Interviewer: What is the target, and where does the binder sit?

Designer: It is a DUF1428 domain-containing protein from Nitrososphaera. An 83-residue helical minibinder lies against a mostly helical surface and the neighbouring strands and loops. None of these binders has been made or tested, so structures and outcomes alike are predictions.

Interviewer: The target sequence is: MNNNNKTESAAQKTTATTSSSSHLEAFLYRVPKKNHDAVAQNLKQFVPWFEKQGVRIEYYQLGNYKIMEGIDGIAKTLSAGEDEDIWMELQYFRDYKHCEDAYAKMMQDKSIEQLGKEFFGLITQGTSLVNGRFNRLRV

The starting binder is: SVPEARRRLVAELLRLAQRLQREGKLTAVEVKMSAFLVNNYVGAGGPDDEADEAGFSEEEKLARLRRKAELVRTFILRVAASN

Here is the predicted structure of the unmutated complex.
């Protein structure tokens, strides 16, 4: 009885957390290949901070897959050079208010400020970072 | 209007960061970081942002917008002061 309740409660909490995320911040950015390990180490330090805010965060590197003829891939759209990779970052928030509150806290935390400066110094300079701000579709 | 006020505040904050860079008080990286926050925290708005403010008077929406802009201004100035 108690184990089933704990298991169901944990599963409900996990499912509810995933199901209750209604706002997503998506980022795509160019990373010089020489900076791969440094950016990865930097992002690894962001993860526990975001998790402490209740934000699930995921990172992907653009794979080397063939793109359908007549369609531009993300690497071309972002003008990635041969010495660069494209990374994607997904930040999942309960809602936009949660996103605003997390970003407000980030601006006030000097330890995260330093990680942010390091991040922006390691990714490709210029207009290499793009952001998409998404609302969950209820389908 | 709120959209006009938002545009003016974004422009003001970007000019502040650029001026501080010209004065040697912000590095280029710090300006890039600041511009990201100006555009995404103050400048960004979408249907959900408007829905979250449903029922707010124009005065309340302007007050919220000004508070967000002030938080970013404080960030920019603090970063500049630490250099």
């Amino acid at each position: 009885m108690n184990n089933n309740n704990k298991t169901e409660s944990a599963a409900q909490k996990t499912t509810a957390t995933t199901s209750s995320s209604s706002h997503l911040e998506a980022f795509l950015y160019r990373v010089p290949k020489k900076n791969h390990d440094a950016v990865a180490q930097n992002l690894k330090q962001f993860v526990p901070w975001f998790e402490k805010q209740g934000v699930r965060i995921e990172y992907y590197q653009l794979g080397n897959y063939k793109i359908m003829e007549g369609i531009d891939g993300i690497a071309k759209t972002l003008s990635a050079g041969e010495d660069e990779d494209i990374w994607m970052e997904l930040q999942y928030f309960r809602d936009y208010k949660h996103c605003e509150d997390a970003y407000a806290k980030m601006m006030q935390d000097k330890s995260i400020e330093q990680l942010g400066k390091e991040f922006f110094g390691l990714i490709t300079q210029g207009t290499s970072l793009v952001n998409g701000r998404f609302n969950r579709l209820r389908v | 209007s709120v959209p006009e006020a938002r545009r003016r505040l974004v422009a003001e904050l970007l000019r502040l960061a650029q001026r501080l860079q010209r004065e040697g008080k912000l590095t280029a990286v710090e300006v890039k970081m600041s511009a990201f926050l100006v555009n995404n925290y103050v400048g960004a708005g979408g249907p959900d942002d408007e829905a979250d403010e449903a029922g707010f008077s124009e005065e309340e929406k302007l007050a919220r917008l000004r508070r967000k802009a002030e938080l970013v201004r404080t960030f920019i100035l603090r970063v500049a002061a630490s250099n």

How does the variant Lys32Val/Asp48Lys compare with that start?

Designer: It ranks about the same, so neither edit is kept. In the binder's second helix, Val32 still touches target Phe120 but cannot make lysine's hydrogen bond to Gln125. In the third helix, Lys48 reaches target Asn135, whereas aspartate has no lasting partner. Binder Leu71 also loses its contacts, so gains and losses may cancel.

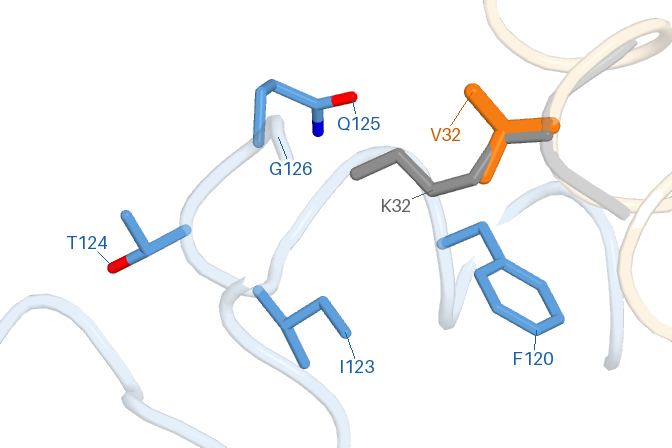
Lys32Val near target Phe120 and Gln125, with the old side chain gray, the new one orange and target residues blue. Here and below, any dashes link polar atoms that lie close in one sampled model; the text follows the consensus of the predictions, so the two can differ.

Interviewer: What about Val72Glu?

Designer: It scores below the start and is dropped. Valine, in the binder's fourth helix, rests against target Met107, which glutamate only grazes. A charged group probably makes a poor neighbour for that nonpolar side chain.

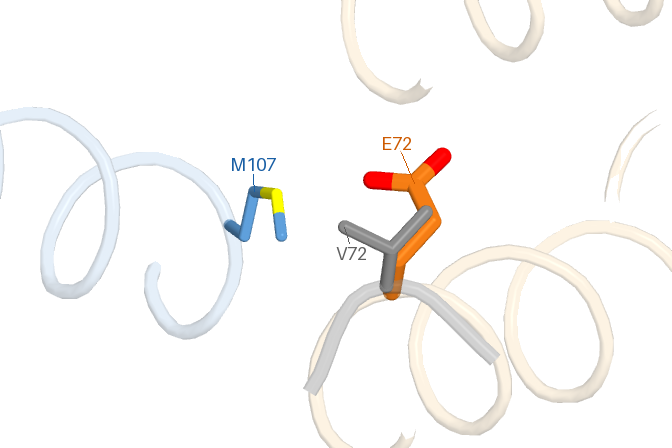
Val72Glu beside target Met107.

Interviewer: And Val79Ile, further along that helix?

Designer: It is predicted to be harmless, but brings no gain. Isoleucine keeps valine's contact with target Glu113 and extends to Lys117. Touching another flexible, charged side chain apparently adds little, and valine stays.

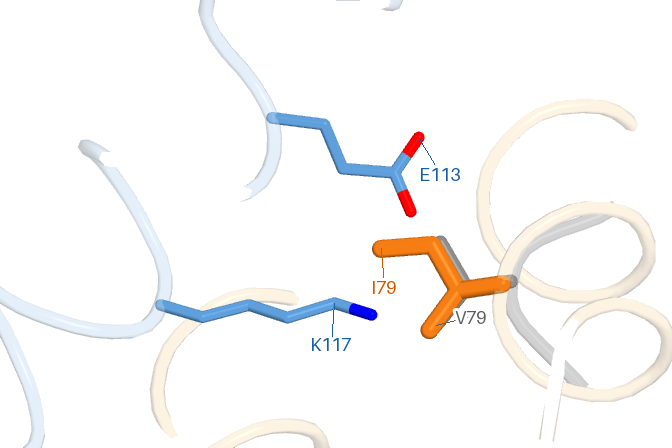
Val79Ile with target Glu113 and Lys117.

Interviewer: What does Leu37Phe do?

Designer: It is expected to enhance affinity, and this becomes the best design so far. Leucine, in the second helix, touches target Met107, while phenylalanine spans both Met106 and Met107. Aromatic rings pair well with methionine, so broader nonpolar contact is the likely reason.

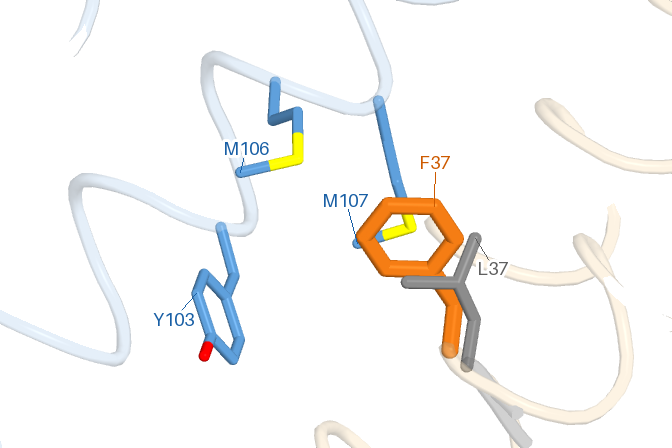
Leu37Phe among target Tyr103, Met106 and Met107.

Interviewer: With Phe37 carried forward, how does Leu71Phe fare?

Designer: It ranks lower, so leucine stays. From the fourth helix, leucine touches target Met107, and the ring adds Ala104 and Gln108. Those additions don't explain the decline. Binder Lys32 loses a hydrogen bond to the target's Thr124 backbone, so the extra bulk may shift the binder.

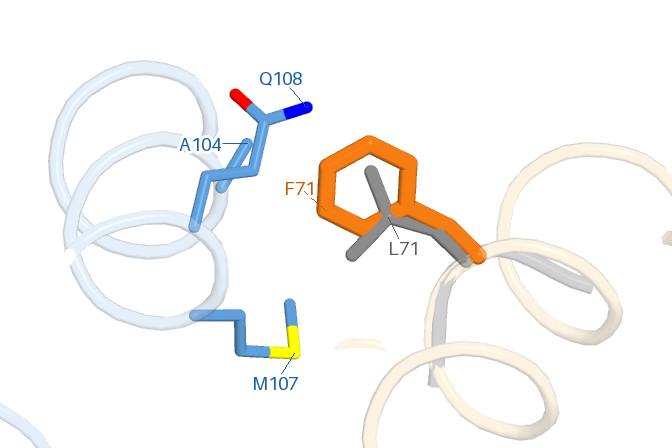
Leu71Phe against target Ala104, Met107 and Gln108.

Interviewer: What happens with Lys68Thr?

Designer: The variant is predicted to bind much more weakly and is set aside. Lysine reaches from the fourth helix to lie against target Glu100 and form a salt bridge with it. Threonine, short and uncharged, makes no stable contact, which suggests that reach, positive charge or both matter here.

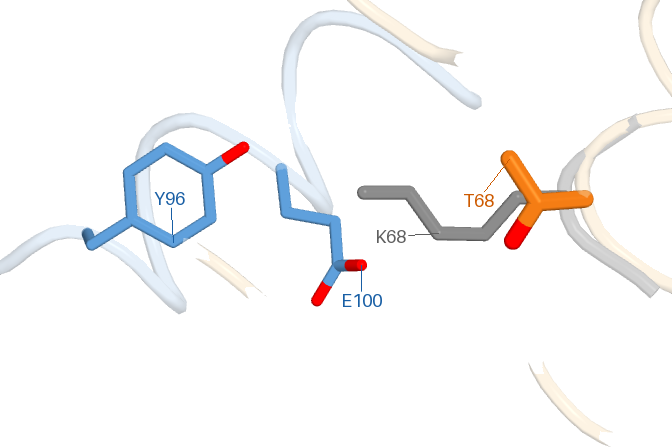
Lys68Thr with target Tyr96 and Glu100.

Interviewer: And Tyr41Leu, in the second helix?

Designer: It is expected to reduce affinity, so tyrosine remains. Both side chains touch target Glu100 and Met107, but leucine trades Ala104 for Tyr103. Binder Ala44 and Leu71 also lose contacts. The broad ring may seat this part of the binder better than a smaller, branched group.

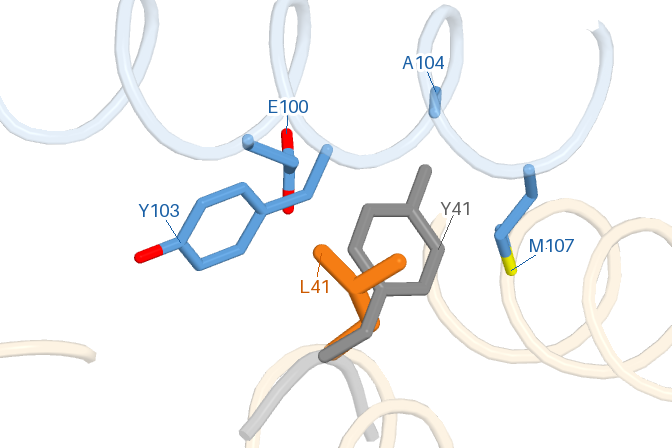
Tyr41Leu amid target Glu100, Tyr103, Ala104 and Met107.

Interviewer: How does Glu30Tyr come out?

Designer: It scores far below the best design so far and is discarded. Glutamate, in the second helix, forms a salt bridge with target Lys117. Tyrosine still touches that lysine and hydrogen-bonds to target Glu113, but the charge pair is gone, and binder Phe36 parts from target Phe120. The new neutral contacts seem a poor substitute.

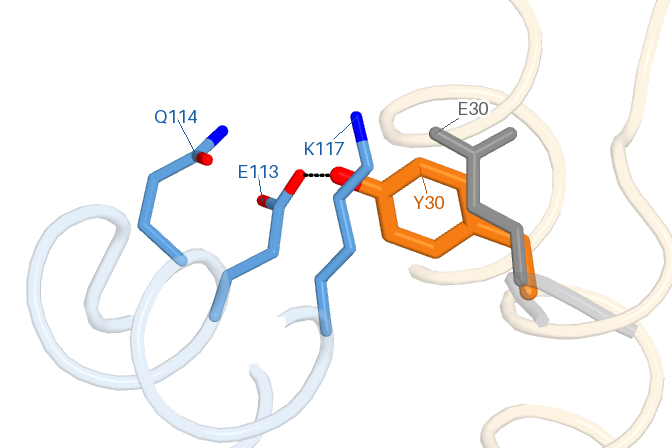
Glu30Tyr near target Glu113, Gln114 and Lys117.

Interviewer: What about Glu30Asp/Asp49Glu?

Designer: The pair ranks higher, and both edits join Phe37 in the best design so far. Asp30 preserves the salt bridge to target Lys117 with a shorter side chain, and binder Asn83 gains a hydrogen bond to the same lysine. In the third helix, Glu49 reaches target Tyr96 where aspartate has no regular contact, though it also approaches the like charge of target Glu100. Neither edit can be credited alone.

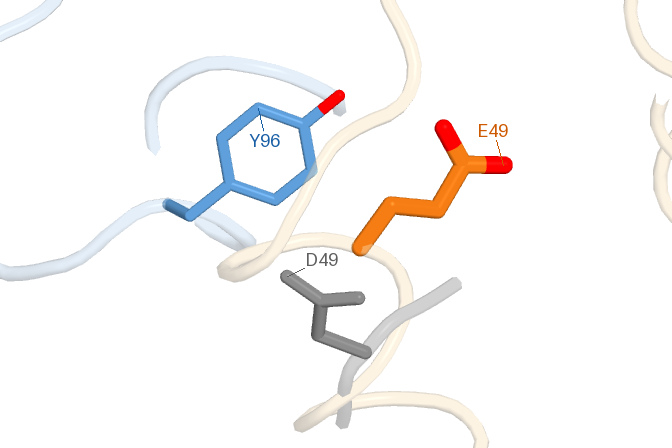
Asp49Glu beside target Tyr96, with the earlier binder overlaid on the new pose.

Interviewer: From there, what does Asn40Ser do?

Designer: Predicted binding is essentially unchanged, and asparagine stays. Either residue hydrogen-bonds from the second helix to target Arg133 through a backbone interaction, which may be why the smaller side chain is tolerated.

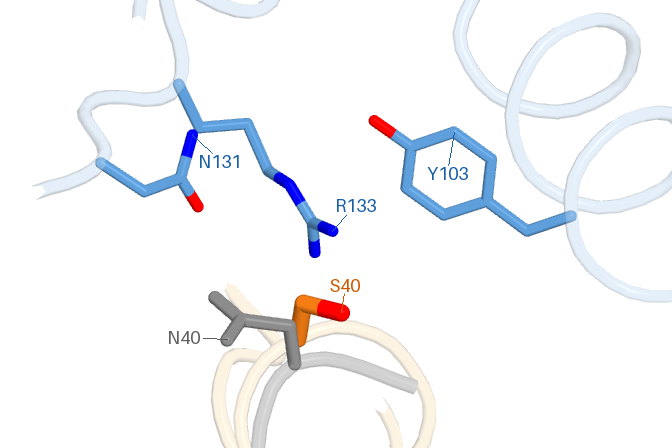
Asn40Ser with target Tyr103, Asn131 and Arg133.

Interviewer: And Asp48Glu?

Designer: It scores level with the best design so far and is not adopted. Aspartate touches target Tyr96 and hydrogen-bonds to Asn135. Glutamate touches both without that bond, suggesting that the bond is dispensable.

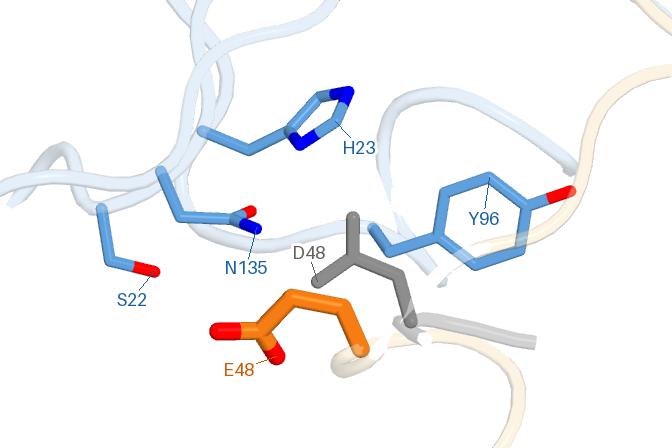
Asp48Glu near target His23, Tyr96 and Asn135.

Interviewer: What comes of Asp52Leu?

Designer: This variant is predicted to bind more tightly and becomes the best design so far. Aspartate, in the third helix, hardly reaches target Tyr96 and Lys97, whereas leucine settles against both. A tyrosine ring and the hydrocarbon stem of a lysine offer nonpolar surface, which probably suits leucine better.

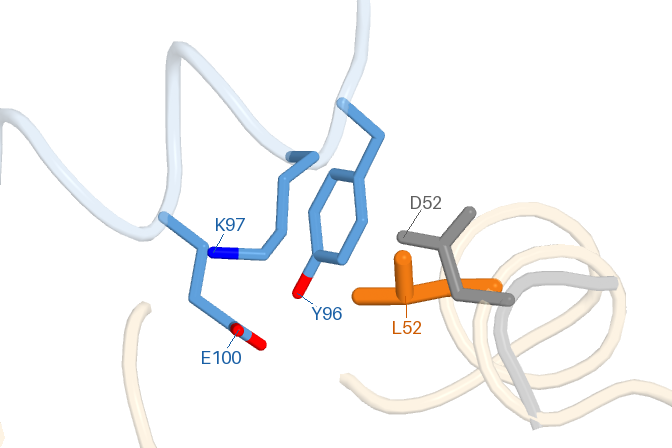
Asp52Leu with target Tyr96, Lys97 and Glu100.

Interviewer: With Leu52 in place, how does Lys32His rank?

Designer: About the same, so lysine is retained. By now it lies against target Phe120 and hydrogen-bonds to Ser128 and the backbones of Thr124 and Gly126. Histidine keeps the Phe120 and Gly126 interactions and bonds to Gln125. This target loop seems to accept different polar partners.

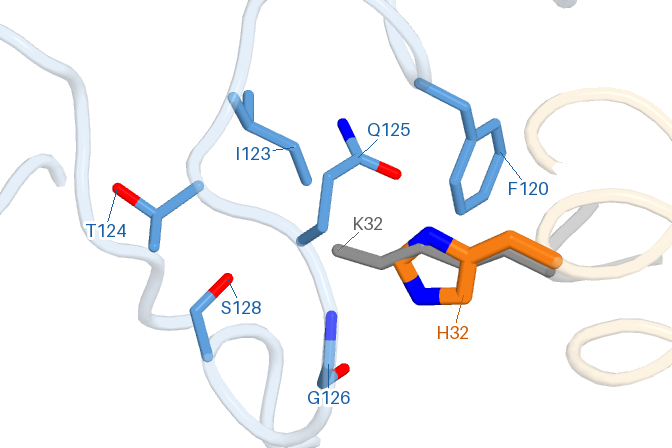
Lys32His beside target Phe120, Thr124, Gln125, Gly126 and Ser128.

Interviewer: What about Met33Asp/Tyr41His?

Designer: Together they are predicted to be very harmful, and neither is kept. Met33, in the second helix, covers target Gly116, Lys117 and Phe120, while aspartate reaches only Phe120. His41 retains tyrosine's contacts with target Glu100, Ala104 and Met107 but loses Tyr103. Both edits shrink nonpolar surface, and one adds a charge beside a nonpolar ring, but their effects cannot be separated here.

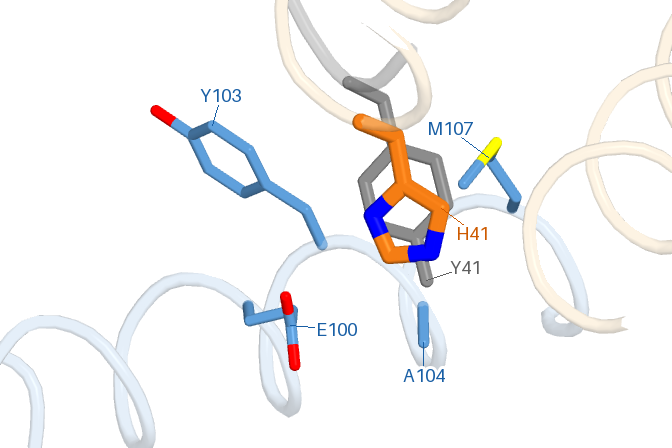
Tyr41His among target Glu100, Tyr103, Ala104 and Met107.

Interviewer: And Asn83Glu, at the binder's C-terminus?

Designer: It is expected to leave affinity much as it is, so asparagine stays. A hydrogen bond to target Lys117 becomes a salt bridge. That lysine already pairs with binder Asp30, so another acid on a chain end may offer little.

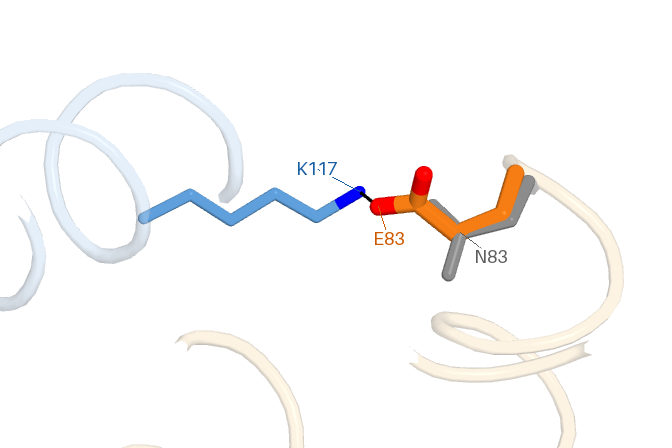
Asn83Glu next to target Lys117.

Interviewer: How does Leu52Pro/Lys68Met fare?

Designer: It ranks far lower and is dropped. Pro52 gives up leucine's contacts with target Tyr96 and Lys97, and proline can also disrupt a helix. Met68 still touches target Glu100 but cannot form the salt bridge. That fits the Lys68Thr result, although either edit could contribute to this loss.

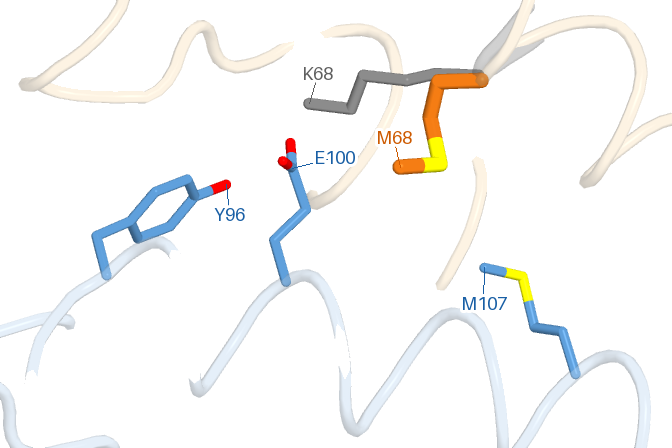
Lys68Met with target Tyr96, Glu100 and Met107.

Interviewer: What does Asp48Ala do?

Designer: It is predicted to be neutral and is not carried forward. Alanine keeps the contact with target Tyr96 and loses the hydrogen bond to Asn135. As with glutamate here, going without that bond appears to cost little.

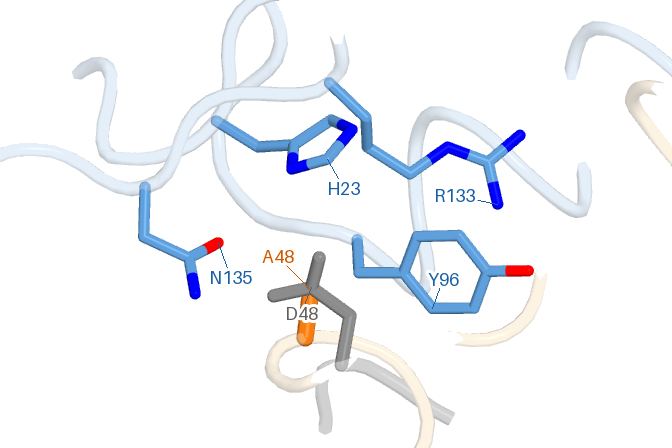
Asp48Ala near target His23, Tyr96, Arg133 and Asn135.

Interviewer: And Met33Thr?

Designer: It scores below the best design so far, so methionine remains. Threonine touches target Phe120 but falls short of Gly116 and Lys117, just as aspartate does. This time the edit is isolated, supporting the idea that the position benefits from a long nonpolar side chain.

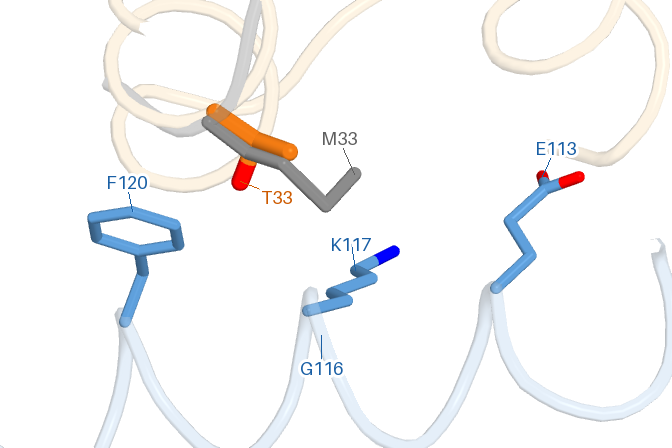
Met33Thr with target Gly116, Lys117 and Phe120.

Interviewer: What happens with Lys32Asp/Asn40Arg?

Designer: The ranking hardly moves, and neither edit is adopted. Asp32 loses lysine's hydrogen bonds and only skims target Phe120, Gln125 and Gly126. Arg40 gives up the backbone interaction with target Arg133 but gains a salt bridge to Glu25 and a hydrogen bond to Asn131, while sitting near Arg133's like charge. These changes may offset one another.

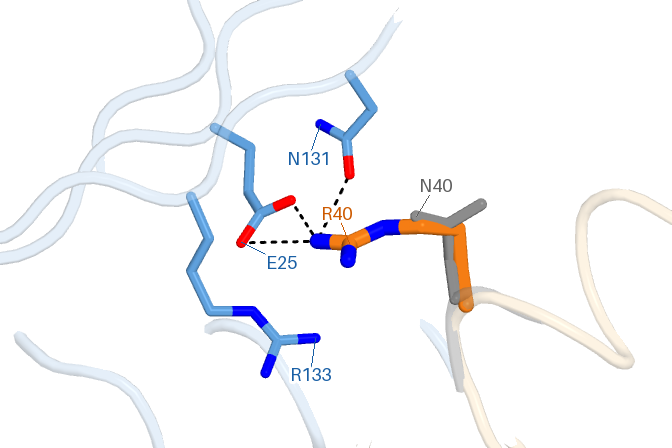
Asn40Arg among target Glu25, Asn131 and Arg133.

Interviewer: Which design is best overall?

Designer: The one carrying Glu30Asp/Leu37Phe/Asp49Glu/Asp52Leu. It ranks far above the start, and its interface is predicted with confidence.

Its sequence is: SVPEARRRLVAELLRLAQRLQREGKLTAVDVKMSAFFVNNYVGAGGPDEEALEAGFSEEEKLARLRRKAELVRTFILRVAASN

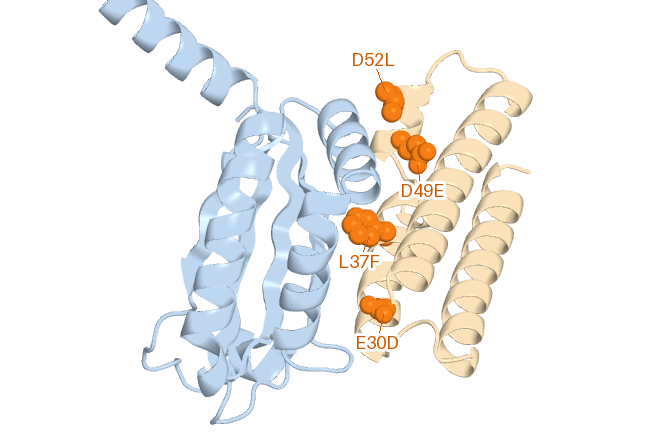
The whole final complex, with the target pale blue, the binder pale orange and the side chains that differ from the start as orange spheres.

Interviewer: So what does this target want from a binder?

Designer: The predictions favor nonpolar contact around target Met107 and Phe120, flanked by matched charges. Around Met107, that means aromatic rings at binder positions 37 and 41, with the smaller Leu71 and Val72 alongside. Near Phe120, it means a long nonpolar side chain like binder Met33. Leucine at binder position 52 extends the interface onto target Tyr96 and Lys97.

For the charges, they favor lysine at binder position 68 facing target Glu100, and an acid at position 30 facing target Lys117. Every variant that removes either salt bridge ranks far lower. Binder Asp30 and Glu49 are supported as a pair, while positions 32, 40, 48, 79 and 83 tolerate the alternatives tried.

The predictions argue against an acid at binder position 72, a ring at 71, and shorter side chains at 33 or 41. Proline at 52 is also suspect, though it appears only alongside another edit. Extra contacts alone are no guide: the same leucine-to-phenylalanine edit is predicted to help at position 37 and harm at 71, although both face target Met107.